Substitutions in a minibinder against a plant EF-hand protein

The starting design is a 91-residue, four-helix minibinder: DEPRLFWKLLAYAILEEEAERRGGSDRRKRLRRRLLATIYQELAFVAAREEGELGEYFDFFERYFARRARRRGDDRSLRRFRRFFREFLRQ

Its target is an EF-hand domain-containing protein from flowering plants (Mesangiospermae), possibly one domain of it: MEINKLSQYESVFNHFDKNGDGKISPPELQQCVEAIGGTLSDEDAEEAVRIMDSDGDGLLGLDDFVRFLEEGKEEEKVNDLREAFKIYEMDGSGCITPKSLKRTLSRLGESRTIDECQVMISYFDLNRDGVLSFDEFKVMML

Folding the sequences together gives this model.
């Protein structure tokens, strides 16, 4: 069951708000970014907070965090999905196939069999043709 | 919806990996993508806890971060993931 977006954002915010004071510092924001293996320099973290911080206290409140995540138009979100889809379908097929998914997972260092990739695809393969079209991928991601 | 959350996490991990490889991405866009991925990671662990599959999720992400650490010669992300998981278990 999916919680509404506000509740989801608040949960993550509170996880990184170690002091429980309702604010995230630049080092805490840096930790958020690095949770998935990304990097954010000290300077970039300071700048990011400065950009998002509406009251100028050098800290990031929940409202600022939510506003930043919701910033951007629906088309920008679809463009992200199209960019990711292109990486998955590098074989020129126009679809995510078990073979192309296996290759993509190998890039991330994860070894999966074709059968395992077939299962991953089957969860969202609406027309049961064994692959994911962009439309099916988009539905899954939204 | 655990399969959906996994696909979301994979998509954002791929986008981040490509941006690191190629450069030139909008800093605000990359930051937003990274924060969204963090949200999906937390939600995936909550869903896995509800379903009794928490060990499987831990093993998957630990392998992912371990492989990144070997490729990059830098285990900071692996250490952060392990800390995240320990703290998650305390909740």
């Amino acid at each position: 069951m999916e919680i509404n977006k506000l509740s989801q954002y608040e949960s993550v915010f509170n996880h990184f708000d170690k002091n429980g004071d309702g604010k995230i510092s630049p080092p805490e924001l840096q930790q958020c970014v690095e949770a998935i293996g990304g990097t954010l320099s000290d300077e970039d973290a300071e700048e990011a907070v400065r950009i998002m911080d509406s009251d100028g206290d050098g800290l990031l409140g929940l409202d600022d965090f939510v506003r930043f995540l919701e910033e951007g138009k629906e088309e920008e979100k679809v463009n992200d999905l199209r960019e990711a889809f292109k990486i998955y379908e590098m074989d020129g097929s126009g679809c995510i196939t078990p073979k192309s998914l296996k290759r993509t997972l190998s890039r991330l260092g994860e070894s999966r069999t074709i059968d395992e990739c077939q299962v991953m695809i089957s969860y969202f393969d609406l027309n049961r043709d064994g692959v994911l079209s962009f439309d099916e991928f988009k539905v899954m991601m939204l | 919806d655990e399969p959906r959350l996994f696909w979301k996490l994979l998509a954002y991990a791929i986008l981040e990996e490509e941006a690191e490889r190629r450069g030139g991405s909008d800093r605000r866009k990359r930051l937003r993508r990274r924060l969204l991925a963090t949200i999906y990671q937390e939600l995936a662990f909550v869903a896995a806890r509800e379903e009794g599959e928490l060990g499987e999720y831990f093993d998957f992400f630990e392998r992912y971060f371990a492989r990144r650490a070997r490729r990059r010669g830098d285990d900071r992300s692996l250490r952060r993931f392990r800390r995240f998981f320990r703290e998650f278990l305390r909740q």

Binder helix 1 lies along the target's C-terminal half, with W7 among hydrophobic side chains. Helix 2 crosses the N-terminal half, and helices 3 and 4 add peripheral contacts. All structures and effects on binding here are computed predictions, not measurements. Each candidate is made from, and compared with, the best design so far, called the parent.

Is binding impaired by E18K/E20K/R80Y? Yes, it is predicted to be. K18 in helix 1 still touches target I87 but loses the salt bridge to target R107, and Y80 in helix 4 loses the one to target E34. Position 20 has no steady contact either way. The broken charge pairs are a plausible cause.

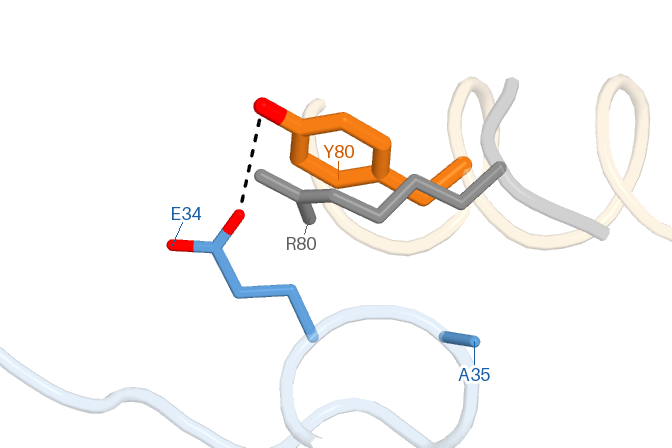
R80Y near target E34 and A35, with the old side chain gray, the new one orange and target residues blue. Each close-up shows one of several predicted models, with close polar atoms joined by dashes; a bond that most other predictions lack is treated as absent in the text.

What is the verdict on E17D/Q41I? Beneficial, by prediction. In helix 1, E17 only grazed target R107 and L108, whereas the shorter D17 forms a salt bridge with the first and rests against the second. In helix 2, I41 settles against target I36, a hydrophobic match that glutamine lacked. Either could account for the gain, and this candidate becomes the parent.

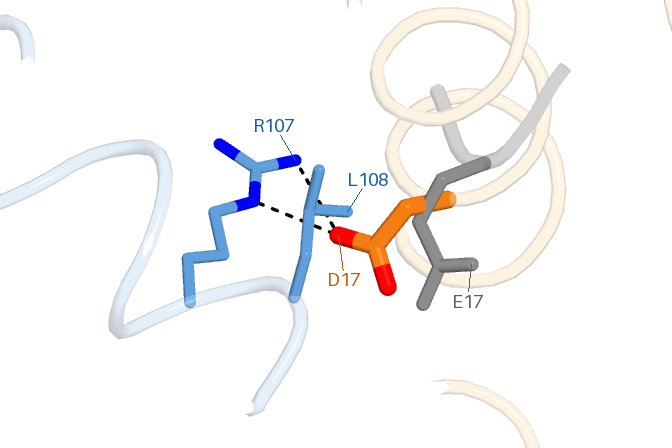
E17D with target R107 and L108.

Does K8F/R68F/Q91D come out better, worse or tied? Far worse, as modelled. F8 in helix 1 adds target L81 to its contact with target M141, but neighbouring W7 loses target I121 and M140. Positions 68 and 91 had little contact to give up. The new ring may disturb how the tryptophan sits.

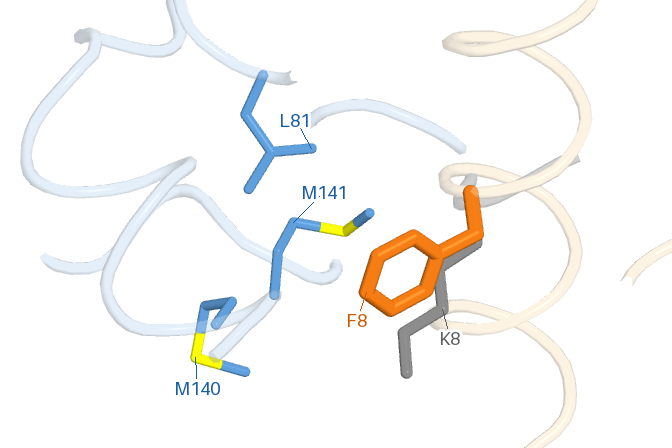
K8F with target L81, M140 and M141.

Does L10I/I14P/L15K impair binding? Yes, severely in the prediction. In helix 1, I14 lay against target I87, T104, R107 and L108, while P14 meets target G37 instead, in a changed pose. I10 keeps target L105 and adds Y88, and K15 trades target D80, E83 and A84 for I87. Proline lacks the backbone NH a helix needs, making it the likeliest culprit.

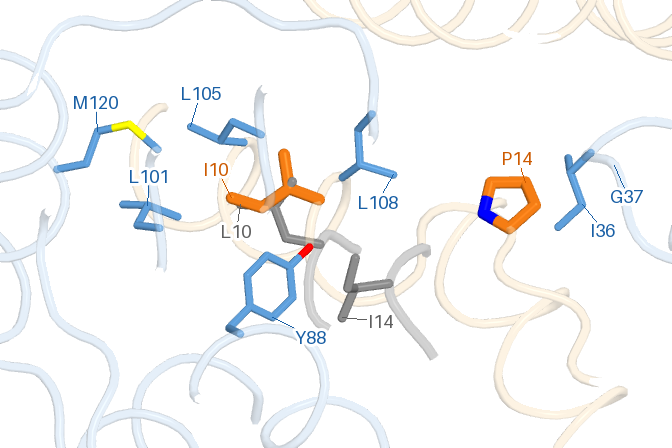
I14P and L10I, with the old binder laid onto the new pose, near target G37, Y88, L105 and L108.

How does R34Q/E56Y fare? Its computed effect is neutral, so the parent stays. Q34 in helix 2 keeps arginine's contact with target V33 and its hydrogen bond to the backbone of target T39, suggesting that charge is dispensable here. Y56 in helix 3 gains a hydrogen bond to target R112 without evident benefit.

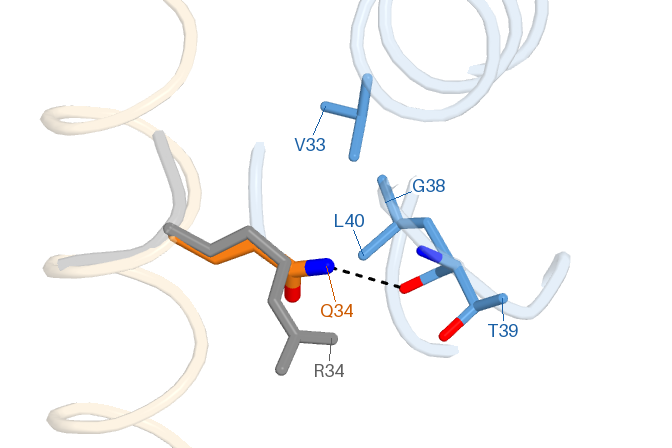
R34Q with target V33 and T39.

Is R32Q/R80H better, worse or a tie? It is predicted to be much worse. R32 in helix 2 lay against target F68 and formed salt bridges with target E76 and D80, but Q32 touches only target I51. H80 gains a hydrogen bond to the backbone of target E34, so the loss more probably comes from removing a long cation beside two acids.

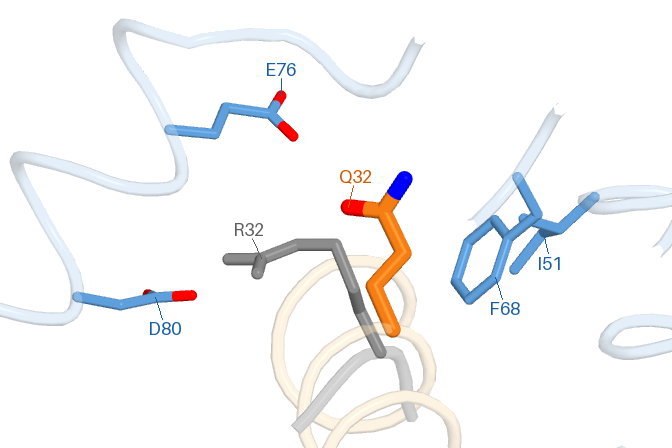
R32Q with target I51, F68, E76 and D80.

Does binding suffer with R30L/R33P? The model says it does. L30 gives up a salt bridge to target D44, and P33 gives up those to target D80 and E83. Proline may also strain helix 2, so lost charge and backbone distortion cannot be separated.

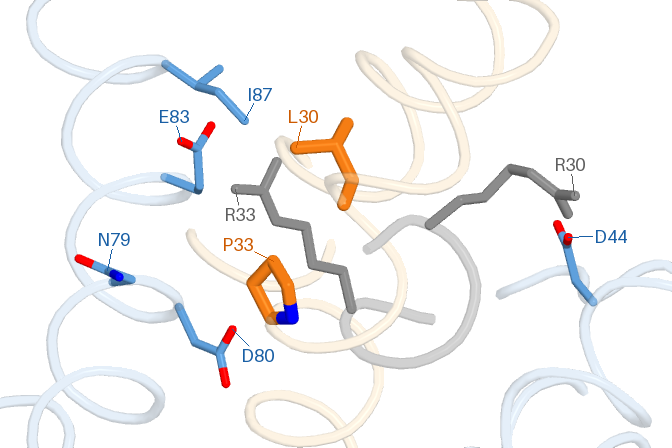
R33P and R30L with target D44, D80 and E83.

What is the verdict on L10Y/D17S/R27I? Strongly detrimental, as computed. Y10 keeps target L105 and reaches target E110, R112 and M120, but binder F6 loses the latter two, perhaps through crowding. S17 and I27 drop their salt bridges to target R107 and D44, respectively. No single substitution can be blamed.

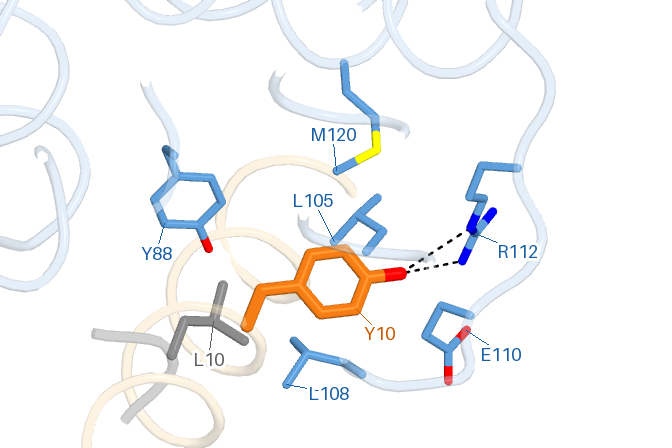
L10Y with target L105, E110, R112 and M120.

Does A11T/E42L rank better, worse or level? Better, in the model. A11 in helix 1 made only slight contact, whereas T11 hydrogen-bonds to target Y88 and touches target M141. In helix 2, L42 gives up glutamate's hydrogen bond to target H15 but nestles among target V12, H15, F16 and I36, a largely nonpolar patch that should suit leucine. The pair is carried forward in the new parent.

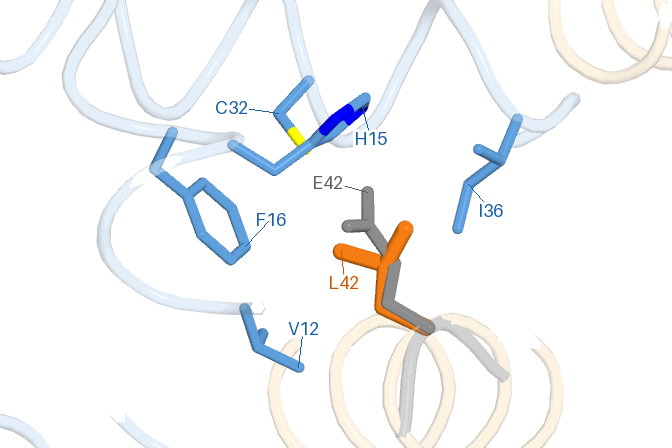
E42L with target V12, H15, F16 and I36.

Is binding impaired by R27Q/G55E? No, it is predicted to be preserved, and the parent stays. At the start of helix 2, Q27 replaces the salt bridge to target D44 with a hydrogen bond and lets go of target E43 and E47. It also removes a positive charge near target R50, which may compensate. Position 55 remains off the interface.

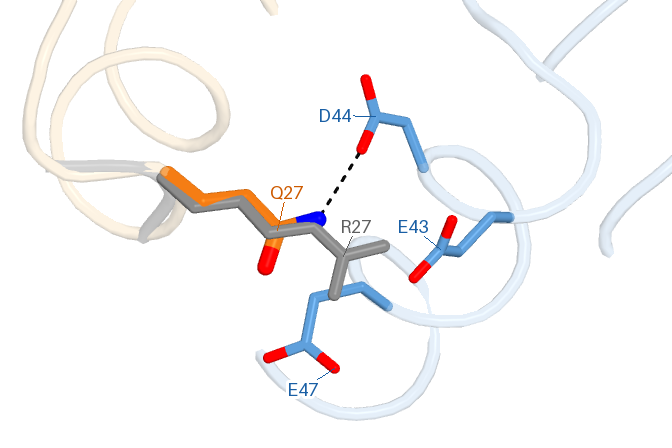
R27Q with target E43, D44 and E47.

How does D17G/L43P/Y64F fare? The predicted effect is very detrimental. G17 loses target R107 and L108. In helix 2, L43 touched target Q8, Y9 and V12, of which P43 retains only V12. F64 holds target L108 as tyrosine did. Glycine and proline both destabilize helices, which probably compounds the lost contacts.

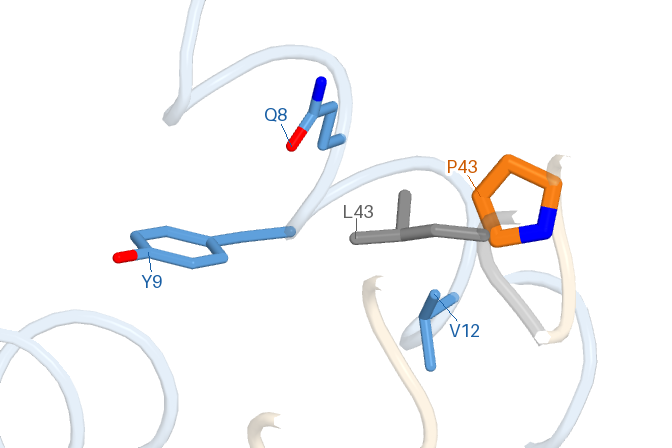
L43P with target Q8, Y9 and V12.

Is R33Y/F58Y better, worse or a tie? Worse, by prediction. Y33 turns the salt bridges to target D80 and E83 into hydrogen bonds, while binder Y12 loses its hold on target D80. Position 58 makes no steady contact. A rigid ring may fit poorly beside these acids, though an indirect effect of F58Y remains possible.

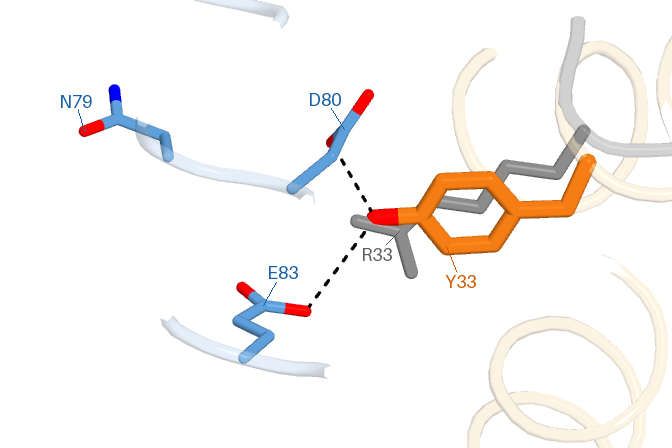
R33Y with target D80 and E83.

Does L35D/I41L impair binding? Yes, according to the model. L35 in helix 2 sat among target L29, A48, M52 and F68. D35 loses L29 and puts a carboxylate in that nonpolar pocket, likely at a cost for shedding water. L41 keeps the contact with target I36 and seems the milder change.

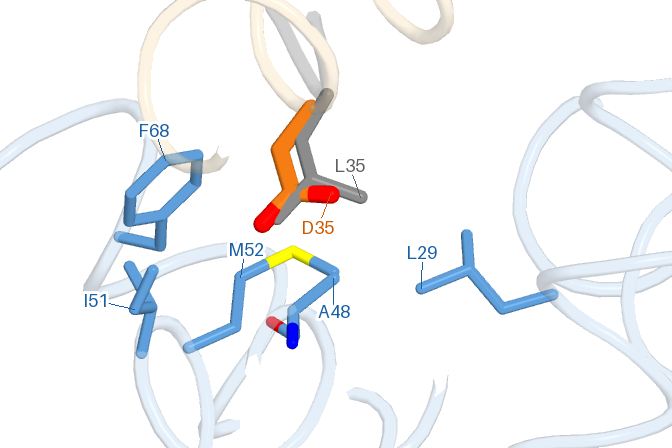
L35D with target L29, A48, M52 and F68.

What is the verdict on R33Q/F81L? Neutral as computed, leaving the parent in place. Q33 hydrogen-bonds to target D80 and E83, and L81 in helix 4 moves closer to target A35 and I36. Tyrosine made the same hydrogen bonds and also loosened binder Y12, so those contacts do not explain the difference. Flexibility at 33 may matter more than charge, unless L81 masks a loss.

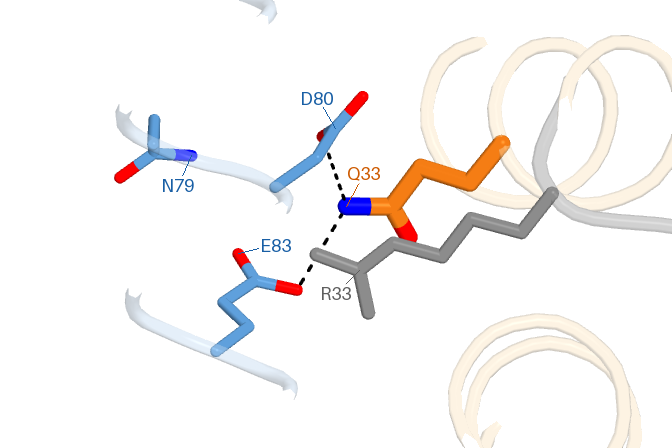
R33Q with target D80 and E83.

Does Y12F/E50R/E56H come out better, worse or tied? It is a predicted tie, and the parent stands. F12 in helix 1 loses a hydrogen bond to target D80, R50 in helix 2 loses one to target Q8, and H56 loses a salt bridge to target R112. These polar links appear to contribute little, perhaps because water can replace them.

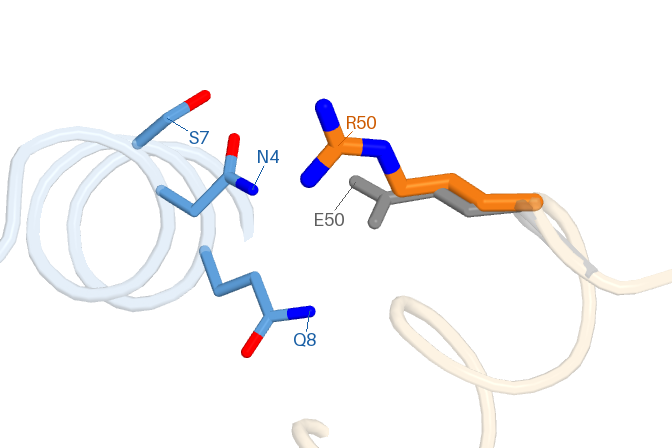
E50R with target N4, S7 and Q8.

Does binding suffer with L31V/F61L/R67A? Not at all; it is predicted to improve. V31 in helix 2 keeps target D44, E47 and I51 and adds A48. In helix 3, position 61 stays off the interface, while A67 gives up a hydrogen bond to the backbone of target R107, and binder F60 gains target L108. Smaller side chains may allow a closer fit, though the contacts do not settle the cause. This becomes the parent.

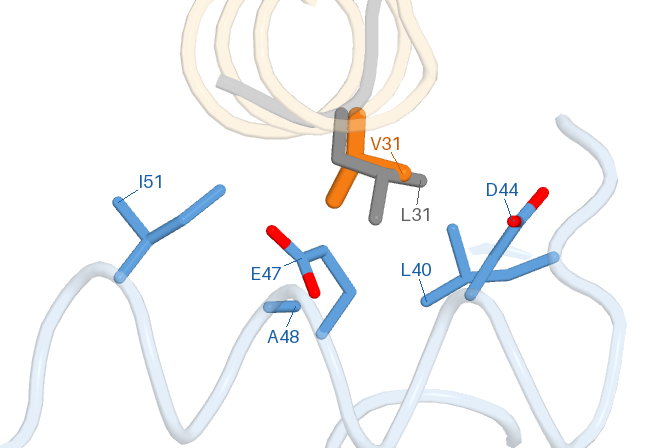
L31V with target D44, E47, A48 and I51.

How does A47V/R72L fare? The modelled effect is neutral, so neither substitution is kept. V47 in helix 2 firms up a faint contact with target Q8, and position 72 in helix 3 has no steady contact before or after. A little more nonpolar surface against glutamine apparently adds little.

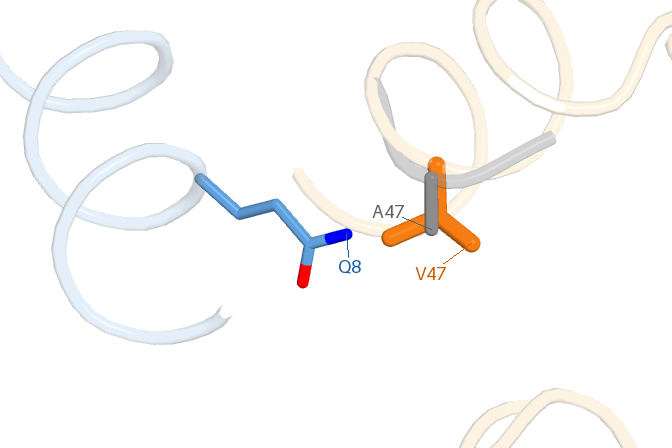
A47V with target Q8.

The best design overall carries A11T/E17D/L31V/Q41I/E42L/F61L/R67A. It has a confidently predicted interface and ranks far above the start: DEPRLFWKLLTYAILEDEAERRGGSDRRKRVRRRLLATIYILLAFVAAREEGELGEYFDFLERYFAARARRRGDDRSLRRFRRFFREFLRQ

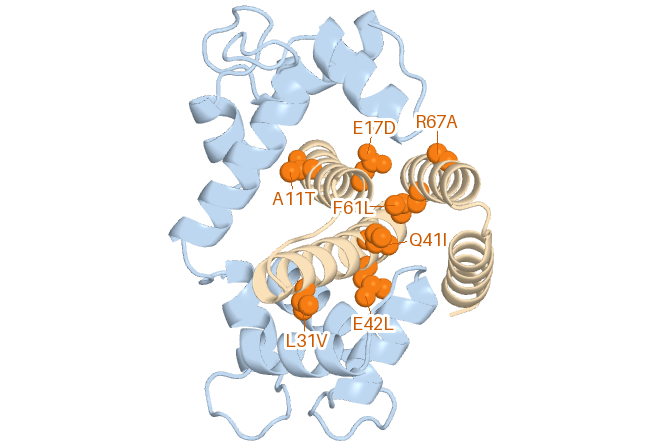
The final complex, with the target pale blue, the binder pale orange and side chains that differ from the start as orange spheres.

The predictions favor a binder that fills hydrophobic surfaces on both halves of this target. On helix 1, that means W7, never itself varied, in the pocket around target Y88, M120, F124 and M140, with aliphatic residues at 10 and 14 and a small hydrogen-bonding residue at 11. On helix 2, it means aliphatic side chains at 31, 35, 39 and 41 to 43, facing target V12, F16, I36, A48 and F68.

Around these surfaces, the predictions favor acids at binder 17 and 18 beside target R107, and arginine at 32 beside target E76 and D80. Glutamine appears tolerable at binder 27, 33 and 34. They disfavor proline or glycine within the contacting helices, a charge at 35, and new aromatic rings at 8, 10 or 33. Because substitutions always came in groups, each of these preferences is an inference.